# Mutational analysis of a nanobody designed against a CPCC family cysteine-rich protein

## Starting design

The starting design is a nanobody (VHH) modelled against a CPCC family cysteine-rich protein from Bacillales.

Target sequence: MQREKCPCCGFPTLDERGGYDICELCNWEDDGQDDLYADEVWGGPNGDYSLTEARRNFNKHLIMYRDNINILSQTDKKLKPKRS

Starting nanobody sequence: QVQLVESGGGPVEAGGSLRLSCAASGRTEDLSLLAWFRQAPGKEREFLSVLRWRDGITSIADSVKGRFTMSRDPAKITVYLQMNGLKPEDTAVYYCAARSRYPSSGGGVIYYYIDWGQGTQVTVSS

In silico complex, binder last:
């Protein structure tokens, strides 16, 4: 059973593309955004992050968020593990 | 929180191989990811590879896929970067990084910390 690759970090963490699954590694919620529209901010579950910025942040410090990662605090439920 | 010590760097001729090691110690029970980066002079730090600690699954950057491989020894809490087919453009300081997760008591708050090693120099001559 092969999972789909997260467009942000490239890990096989998604059940399907565009299904709003949350990547357990980088925390990107997959709204279907891909390379063609990567520079756009679509809003919704990823807030004001574009896919391009999320990718850059992951490559910088291993999560989609900007440099304030120590404050991914009590309002962000995306980080729950997908252990099924 | 996690201390990281890289080793295995040094001079090597083009076409050669090196194996870098990164040993983790300290508060390793919350370790989630280990990664390799490099920084060449005058360039931004470049992501190379990442390993998910709980099961050892890896991802490798396209720029080095096929030449570099990441692995681990869980008993030693150590990851490796096997570098083959080295080129002069691979010359850089290679850094290990660790991401740890710290769930807070009772509140659903999760803290993430990034710890970095001091780096090991790799110099590839022609």

Numbering runs sequentially along each chain rather than by an antibody scheme, and residues belong to the nanobody unless labelled as the target's. However plausible, the structures and binding effects described here are computed, not measured.

In CDR2, V50, I57 and S59 gather around target F11, while R52 and R54 form salt bridges with target E24. L33 in CDR1 rests against target L25 and L62. Framework residues F37 and F47 meet the target helix around N59. In CDR3, R99 hydrogen-bonds to the backbone of target L25 and L62, and Y112, Y113 and I114 lie along target H61, I63, N70 and L72. This design is the first lead.

## I114V

The CDR3 mutation I114V is predicted to leave binding about the same. Valine, one carbon shorter, only grazes target H61 and N68, whereas isoleucine rests against target H61. The pose shifts, bringing R52 onto target F11 and Y111 onto target L72, which may offset the looser contact. The starting design remains the current lead.

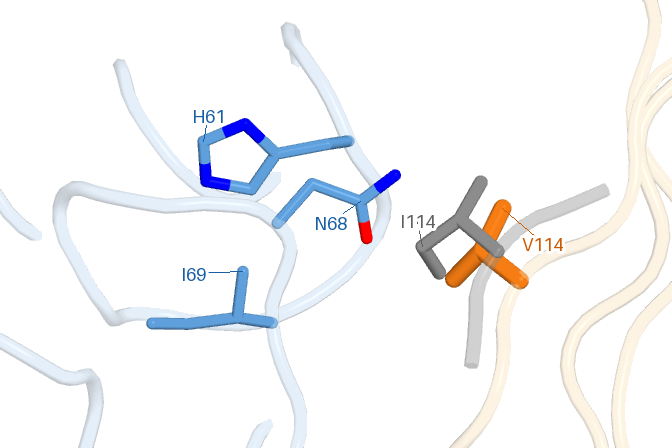
I114V beside target H61, N68 and I69, with the old side chain in gray, the new one in orange and target residues in blue. Dashes in these pictures mark polar contacts in a single prediction; the discussion ignores those that don't recur across predictions.

## I110Y

The I110Y mutant ranks level with the current lead. Either side chain at this CDR3 position merely brushes target L72 and S73, so the ring apparently finds no surface to cover. The mutation is not kept.

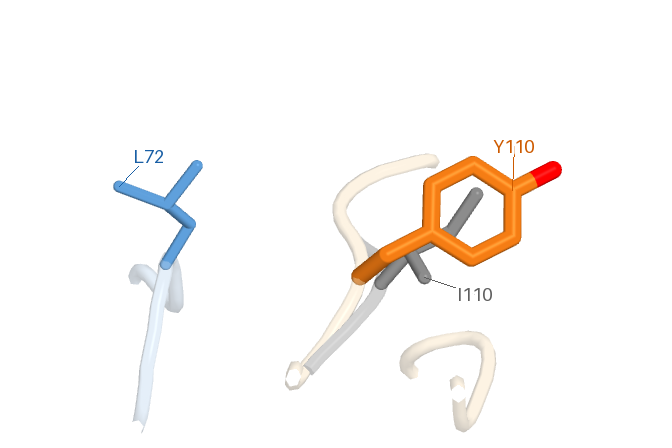
I110Y near target L72, with the old binder laid onto the new pose.

## L33F and I114V

Combining L33F in CDR1 with I114V is predicted to improve binding greatly. Where leucine meets target L25 and L62, phenylalanine spans target F11, E24 and L25, while V114 sits loosely by target H61 and I63. In the shifted pose, F47 forms a backbone-to-backbone hydrogen bond with target N59, R52 reaches target F11 and W116 meets target H61.

Because I114V alone is neutral, L33F is the likely source of the gain, perhaps because a broad ring can bridge the aromatic and aliphatic sides of this patch. The double mutant becomes the current lead.

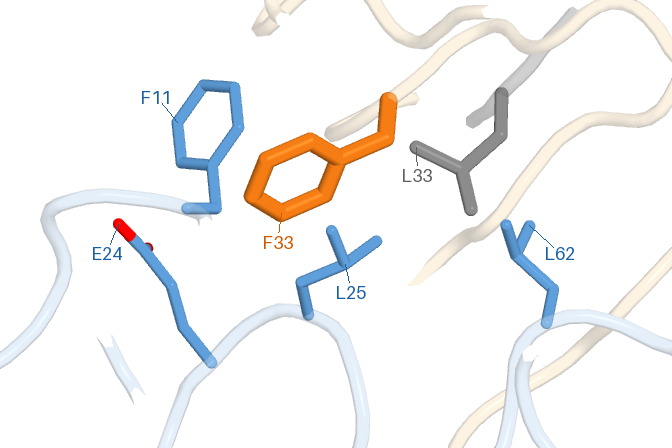
L33F among target F11, E24, L25 and L62.

## R99K

R99K in CDR3 is expected to help binding. Arginine lies against target L25 and L62 and hydrogen-bonds to the backbone of the former. With a shift in pose, lysine bonds to the backbone of target E24 and L25 and also to target N27, although F47 loses contact with target L62. The charge is unchanged, so the compact ammonium group may simply fit these acceptors better than a flat guanidinium does. The current lead now carries L33F, R99K and I114V.

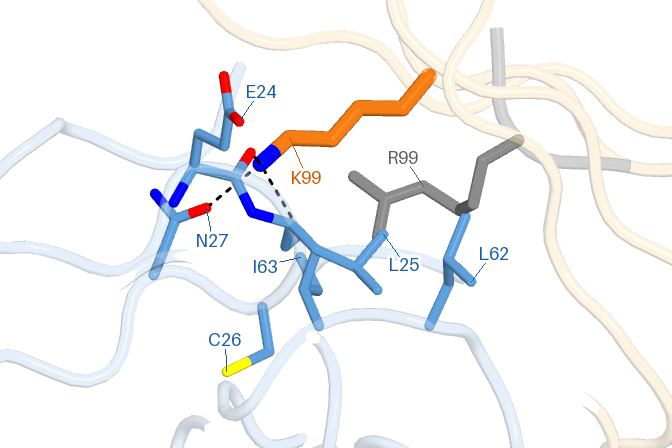
R99K with target E24, L25, C26, N27, L62 and I63.

## P103R and I110Y

Together, the CDR3 mutations P103R and I110Y make no appreciable difference to predicted binding. Neither proline nor arginine at 103 engages the target consistently. Y110 reaches target Q74 where isoleucine has no stable partner, but this seems to add little. Neither mutation is retained.

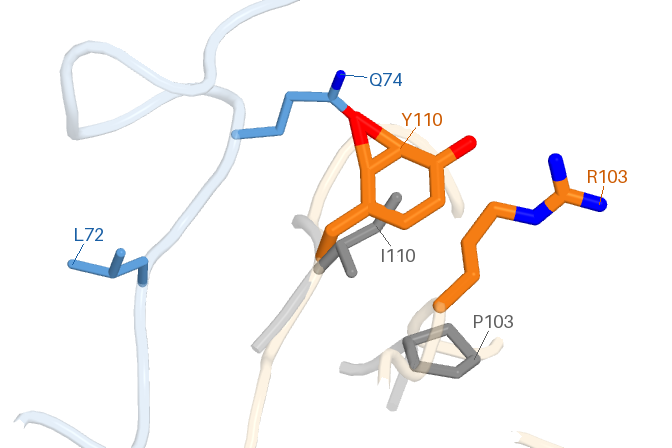
I110Y and P103R with target L72 and Q74, the old binder superposed on the new pose.

## I57L and I110Y

Pairing I57L in CDR2 with I110Y leaves the ranking essentially unchanged. Leucine keeps the contact with target F11 and extends to target P12. Y110 gains a main-chain hydrogen bond with target S73, and Y112 meets target I71. These additions bring no evident benefit, and the current lead stands.

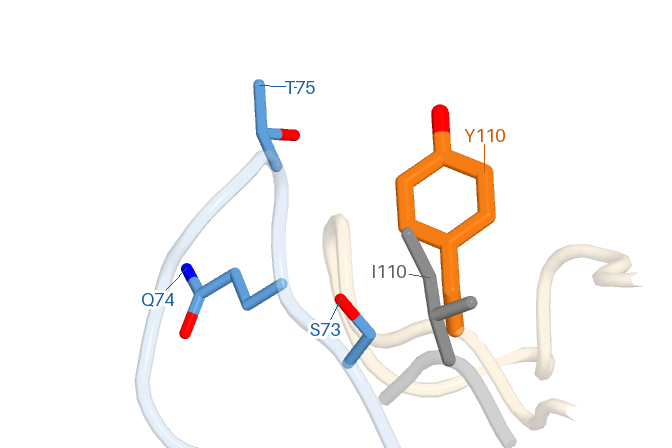
I110Y beside target S73, Q74 and T75, with the old binder overlaid on the new pose.

## F33L and I57L

F33L with I57L is predicted to impair binding severely. L33 touches target L25 and F58 but gives up target F11 and E24, while L57 again covers target F11 and P12. As the pose moves, F37 leaves target H61, F47 loses its hydrogen bond with target N59, and K99 trades the backbone of target E24 for that of target L62. Since the previous mutant tolerates I57L, loss of the ring is the likelier cause. The pair is discarded.

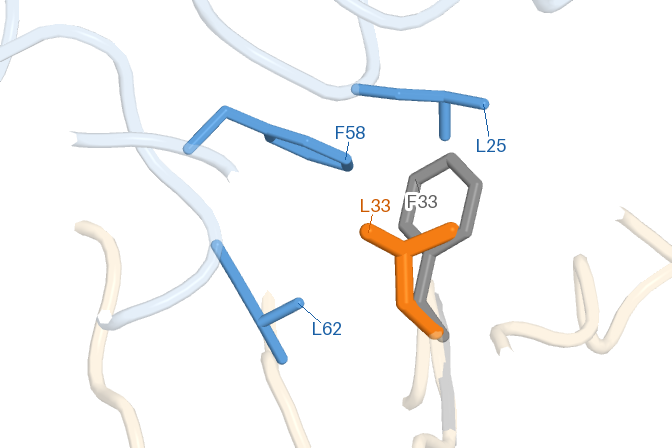
F33L with target L25, F58 and L62, the old binder placed on the new pose.

## E29D and I57L

The mutant carrying E29D and I57L ranks alongside the current lead, which is retained. Position 29 in CDR1 has no lasting target contact with either acidic side chain. L57 again adds target P12. In CDR3, K99 and V114 settle against target I63 and V109 against target K78, without apparent advantage.

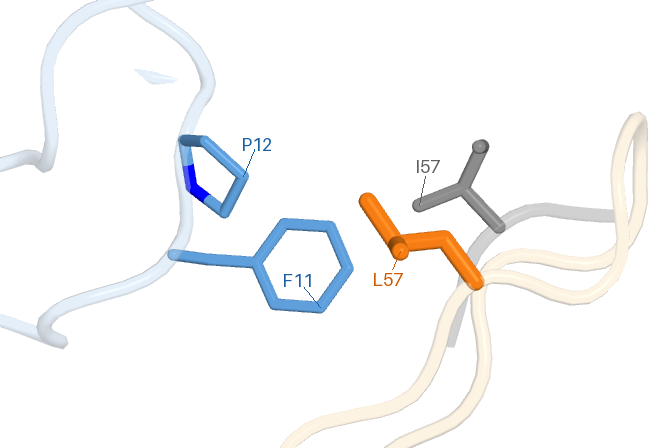
I57L beside target F11 and P12.

## I110Y

Made alone on the current lead, I110Y is expected neither to help nor to hurt. The pose shifts, but neither residue holds a consistent target contact. The partners of Y110 vary from mutant to mutant, suggesting that this part of CDR3 has no settled place on the target. Isoleucine stays.

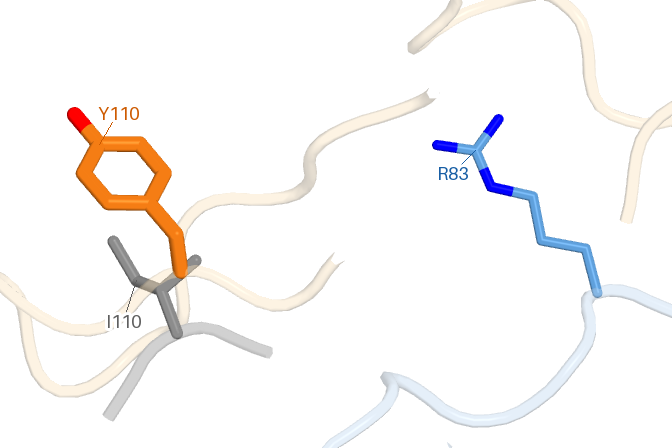
I110Y shown with target R83.

## F33L and Y113H

F33L combined with Y113H in CDR3 ranks far lower. L33 retains only target L25, whereas H113 gains a contact with target L72 that tyrosine lacks. The pose shifts, again separating F37 from target H61 and breaking the hydrogen bonds from F47 to target N59 and from K99 to target E24. These recurring losses implicate F33L, though a contribution from Y113H cannot be excluded. Neither is adopted.

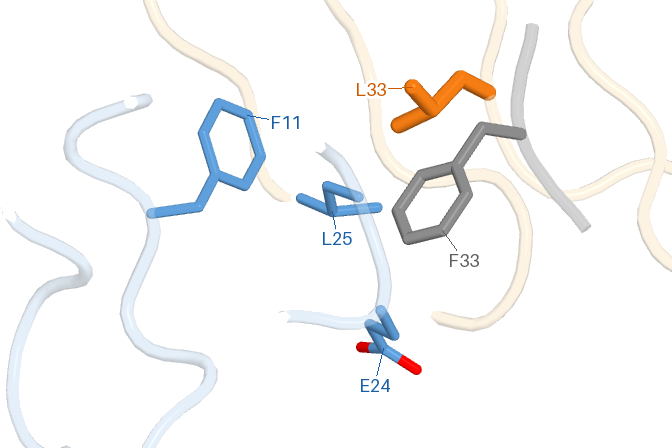
F33L among target F11, E24 and L25.

## S59G and Y112S

S59G in CDR2 together with Y112S in CDR3 is expected to hurt binding. Glycine gives up most of serine's contact with target F11. Y112 only skims target N27 and L72; its replacement makes a backbone hydrogen bond to target N70, and Y111 moves against target L72. Thinner cover of target F11 or greater loop flexibility could explain the decline, but the two mutations cannot be separated. The current lead is unchanged.

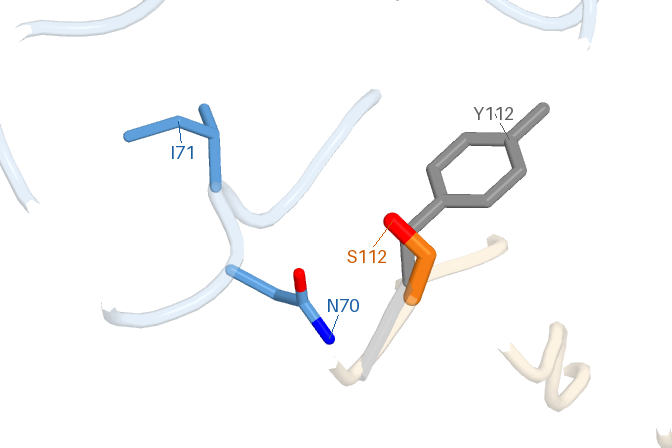
Y112S near target N70 and I71, with the old binder laid over the new pose.

## F33I and I57L

Introducing F33I and I57L is predicted to impair binding sharply. I33 contacts target L25 and L62, like the original leucine, and misses target F11 and E24. L57 adds target P12 as before. In the altered pose K99 gains a bond to the backbone of target L62, but F37 leaves target K60 and H61, and F47 loses its bond with target N59. Hydrophobicity alone thus seems insufficient at position 33, and the mutant is set aside.

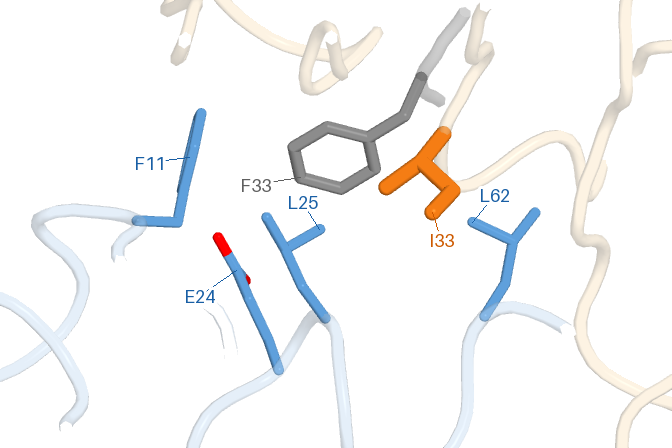
F33I with target F11, E24, L25 and L62.

## K99W and Y113W

The CDR3 double mutant K99W and Y113W ranks far below the current lead and is dropped. In a shifted pose, W99 lies against target L25 and L62 and still bonds to the backbone of the former, but the bonds to target E24 and N27 disappear. W113 gains contact with target N70 and I71. Replacing a charged donor with a bulky ring plausibly costs more than the new surface returns, although neither mutation is tested alone.

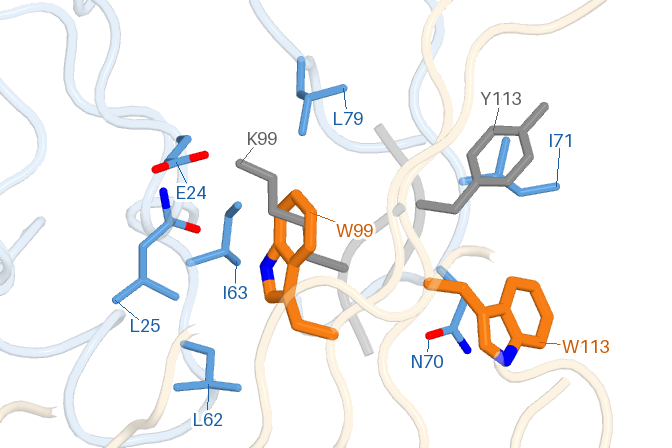
K99W and Y113W with target E24, L25, L62, I63, N70 and I71.

## I57L

On its own, I57L has little predicted effect on binding and is not carried forward. Leucine touches target P12 as well as target F11, and the shifted pose brings F37 against target N59. This neutrality supports assigning the large losses in the earlier F33L and F33I pairings to position 33.

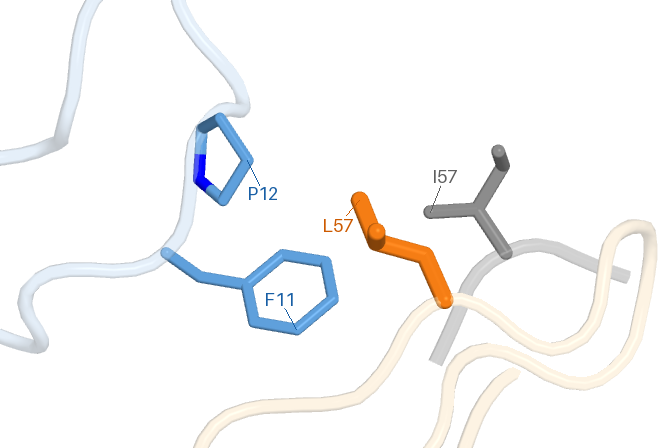
I57L next to target F11 and P12.

## V114F

With V114F, the ranking stays about where it is. Valine makes only glancing contact with target L62 and I63, whereas F114 lies against target I63, I69 and N70 and forms a main-chain hydrogen bond with the last. G108 and I110 gain main-chain bonds with target D76 and Q74, respectively, while K99 loses its bond to target N27. The contacts do not clearly explain why this broader interface fares no better. Valine is kept.

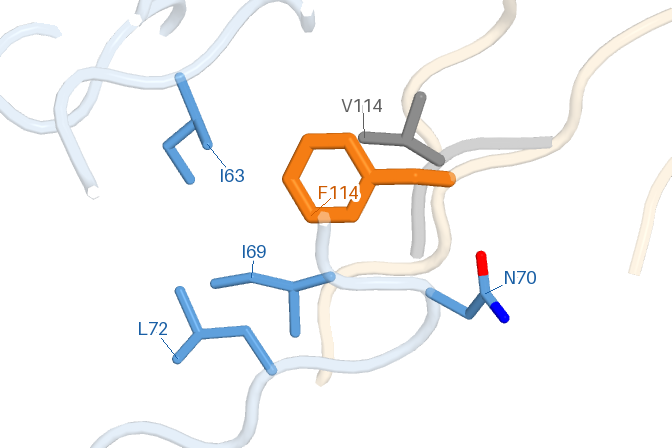
V114F among target I63, I69, N70 and L72, with the old binder superposed on the new pose.

## R52I and Y112N

R52I in CDR2 plus Y112N is expected to hurt binding greatly. I52 still touches target F11 but cannot form the salt bridge with target E24, and I57 loses contact with target F11. N112 replaces tyrosine's faint contacts with a main-chain bond to target I71. The missing charge pair is the most plausible cause, though Y112N may contribute, since the other mutant that replaces Y112 also declines. Both mutations are rejected.

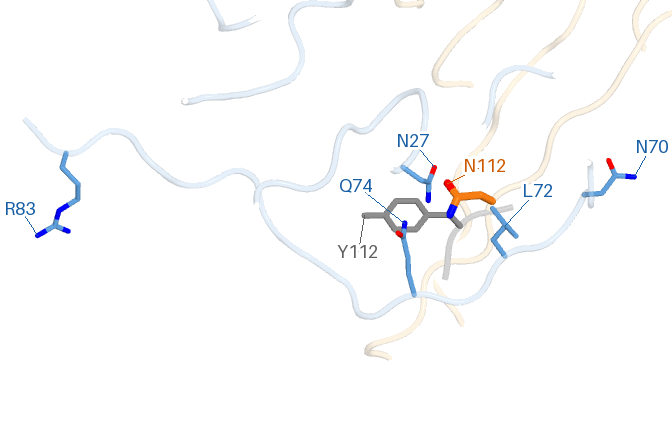
Y112N with target N27, N70, L72, Q74 and R83.

## K99Y and Y113W

K99Y with Y113W ranks lower than the current lead. Y99 rests on target L25 and bonds to its backbone but, like tryptophan, misses target E24 and N27. New contacts from W113 to target N70 and from F47 to target L62 apparently do not compensate. This fits a preference for lysine at 99, with the caveat that both aromatic replacements come with Y113W. The current lead stands.

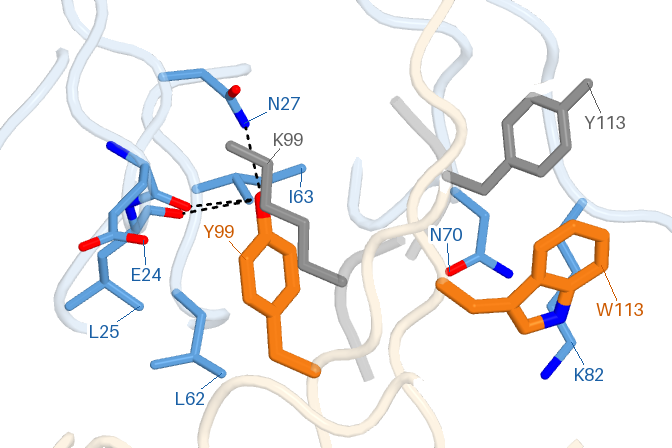
K99Y and Y113W with target E24, L25, N27, L62, I63 and N70.

## Final design: L33F, R99K and I114V

The best design overall carries L33F, R99K and I114V. It ranks far higher than the starting design, and its interface is predicted with confidence.

Final nanobody sequence: QVQLVESGGGPVEAGGSLRLSCAASGRTEDLSFLAWFRQAPGKEREFLSVLRWRDGITSIADSVKGRFTMSRDPAKITVYLQMNGLKPEDTAVYYCAAKSRYPSSGGGVIYYYVDWGQGTQVTVSS

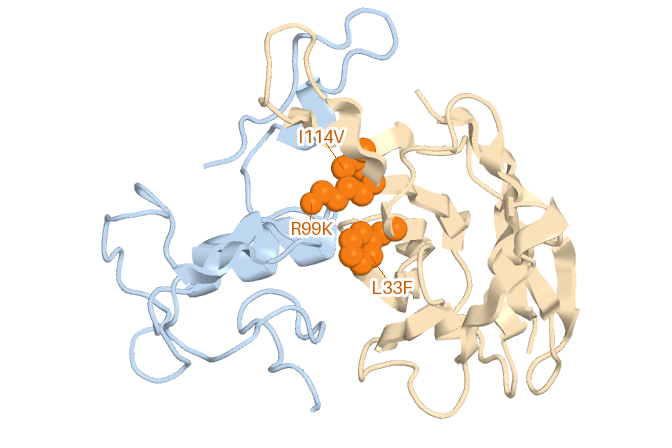
The whole final complex, with the target in pale blue, the binder in pale orange and side chains that differ from the start as orange spheres.

The predictions favor a binder centered on target F11, E24 and L25. Position 33 does best with phenylalanine, whose ring spans this patch, and position 99 with lysine, which donates hydrogen bonds to target N27 and the backbone of target E24 and L25. Positively charged R52 and R54 pair with target E24, while V50, I57 and S59 surround target F11, with leucine equally acceptable at 57.

The framework supplies an adjoining surface in the model, although no mutant tests it directly. Aromatic F37, F47 and W116 cover the target stretch from F58 to L62, and target K60 forms a salt bridge with E44 and accepts a backbone hydrogen bond from R45.

The predictions disfavor leucine or isoleucine at 33. On the weaker evidence of double mutants, they also disfavor aromatic residues at 99 alongside Y113W, and replacing R52 or S59 alongside Y112. Added contacts at 110 and 114 leave predicted binding about the same, so the fit at the central patch appears to matter more than the size of the interface.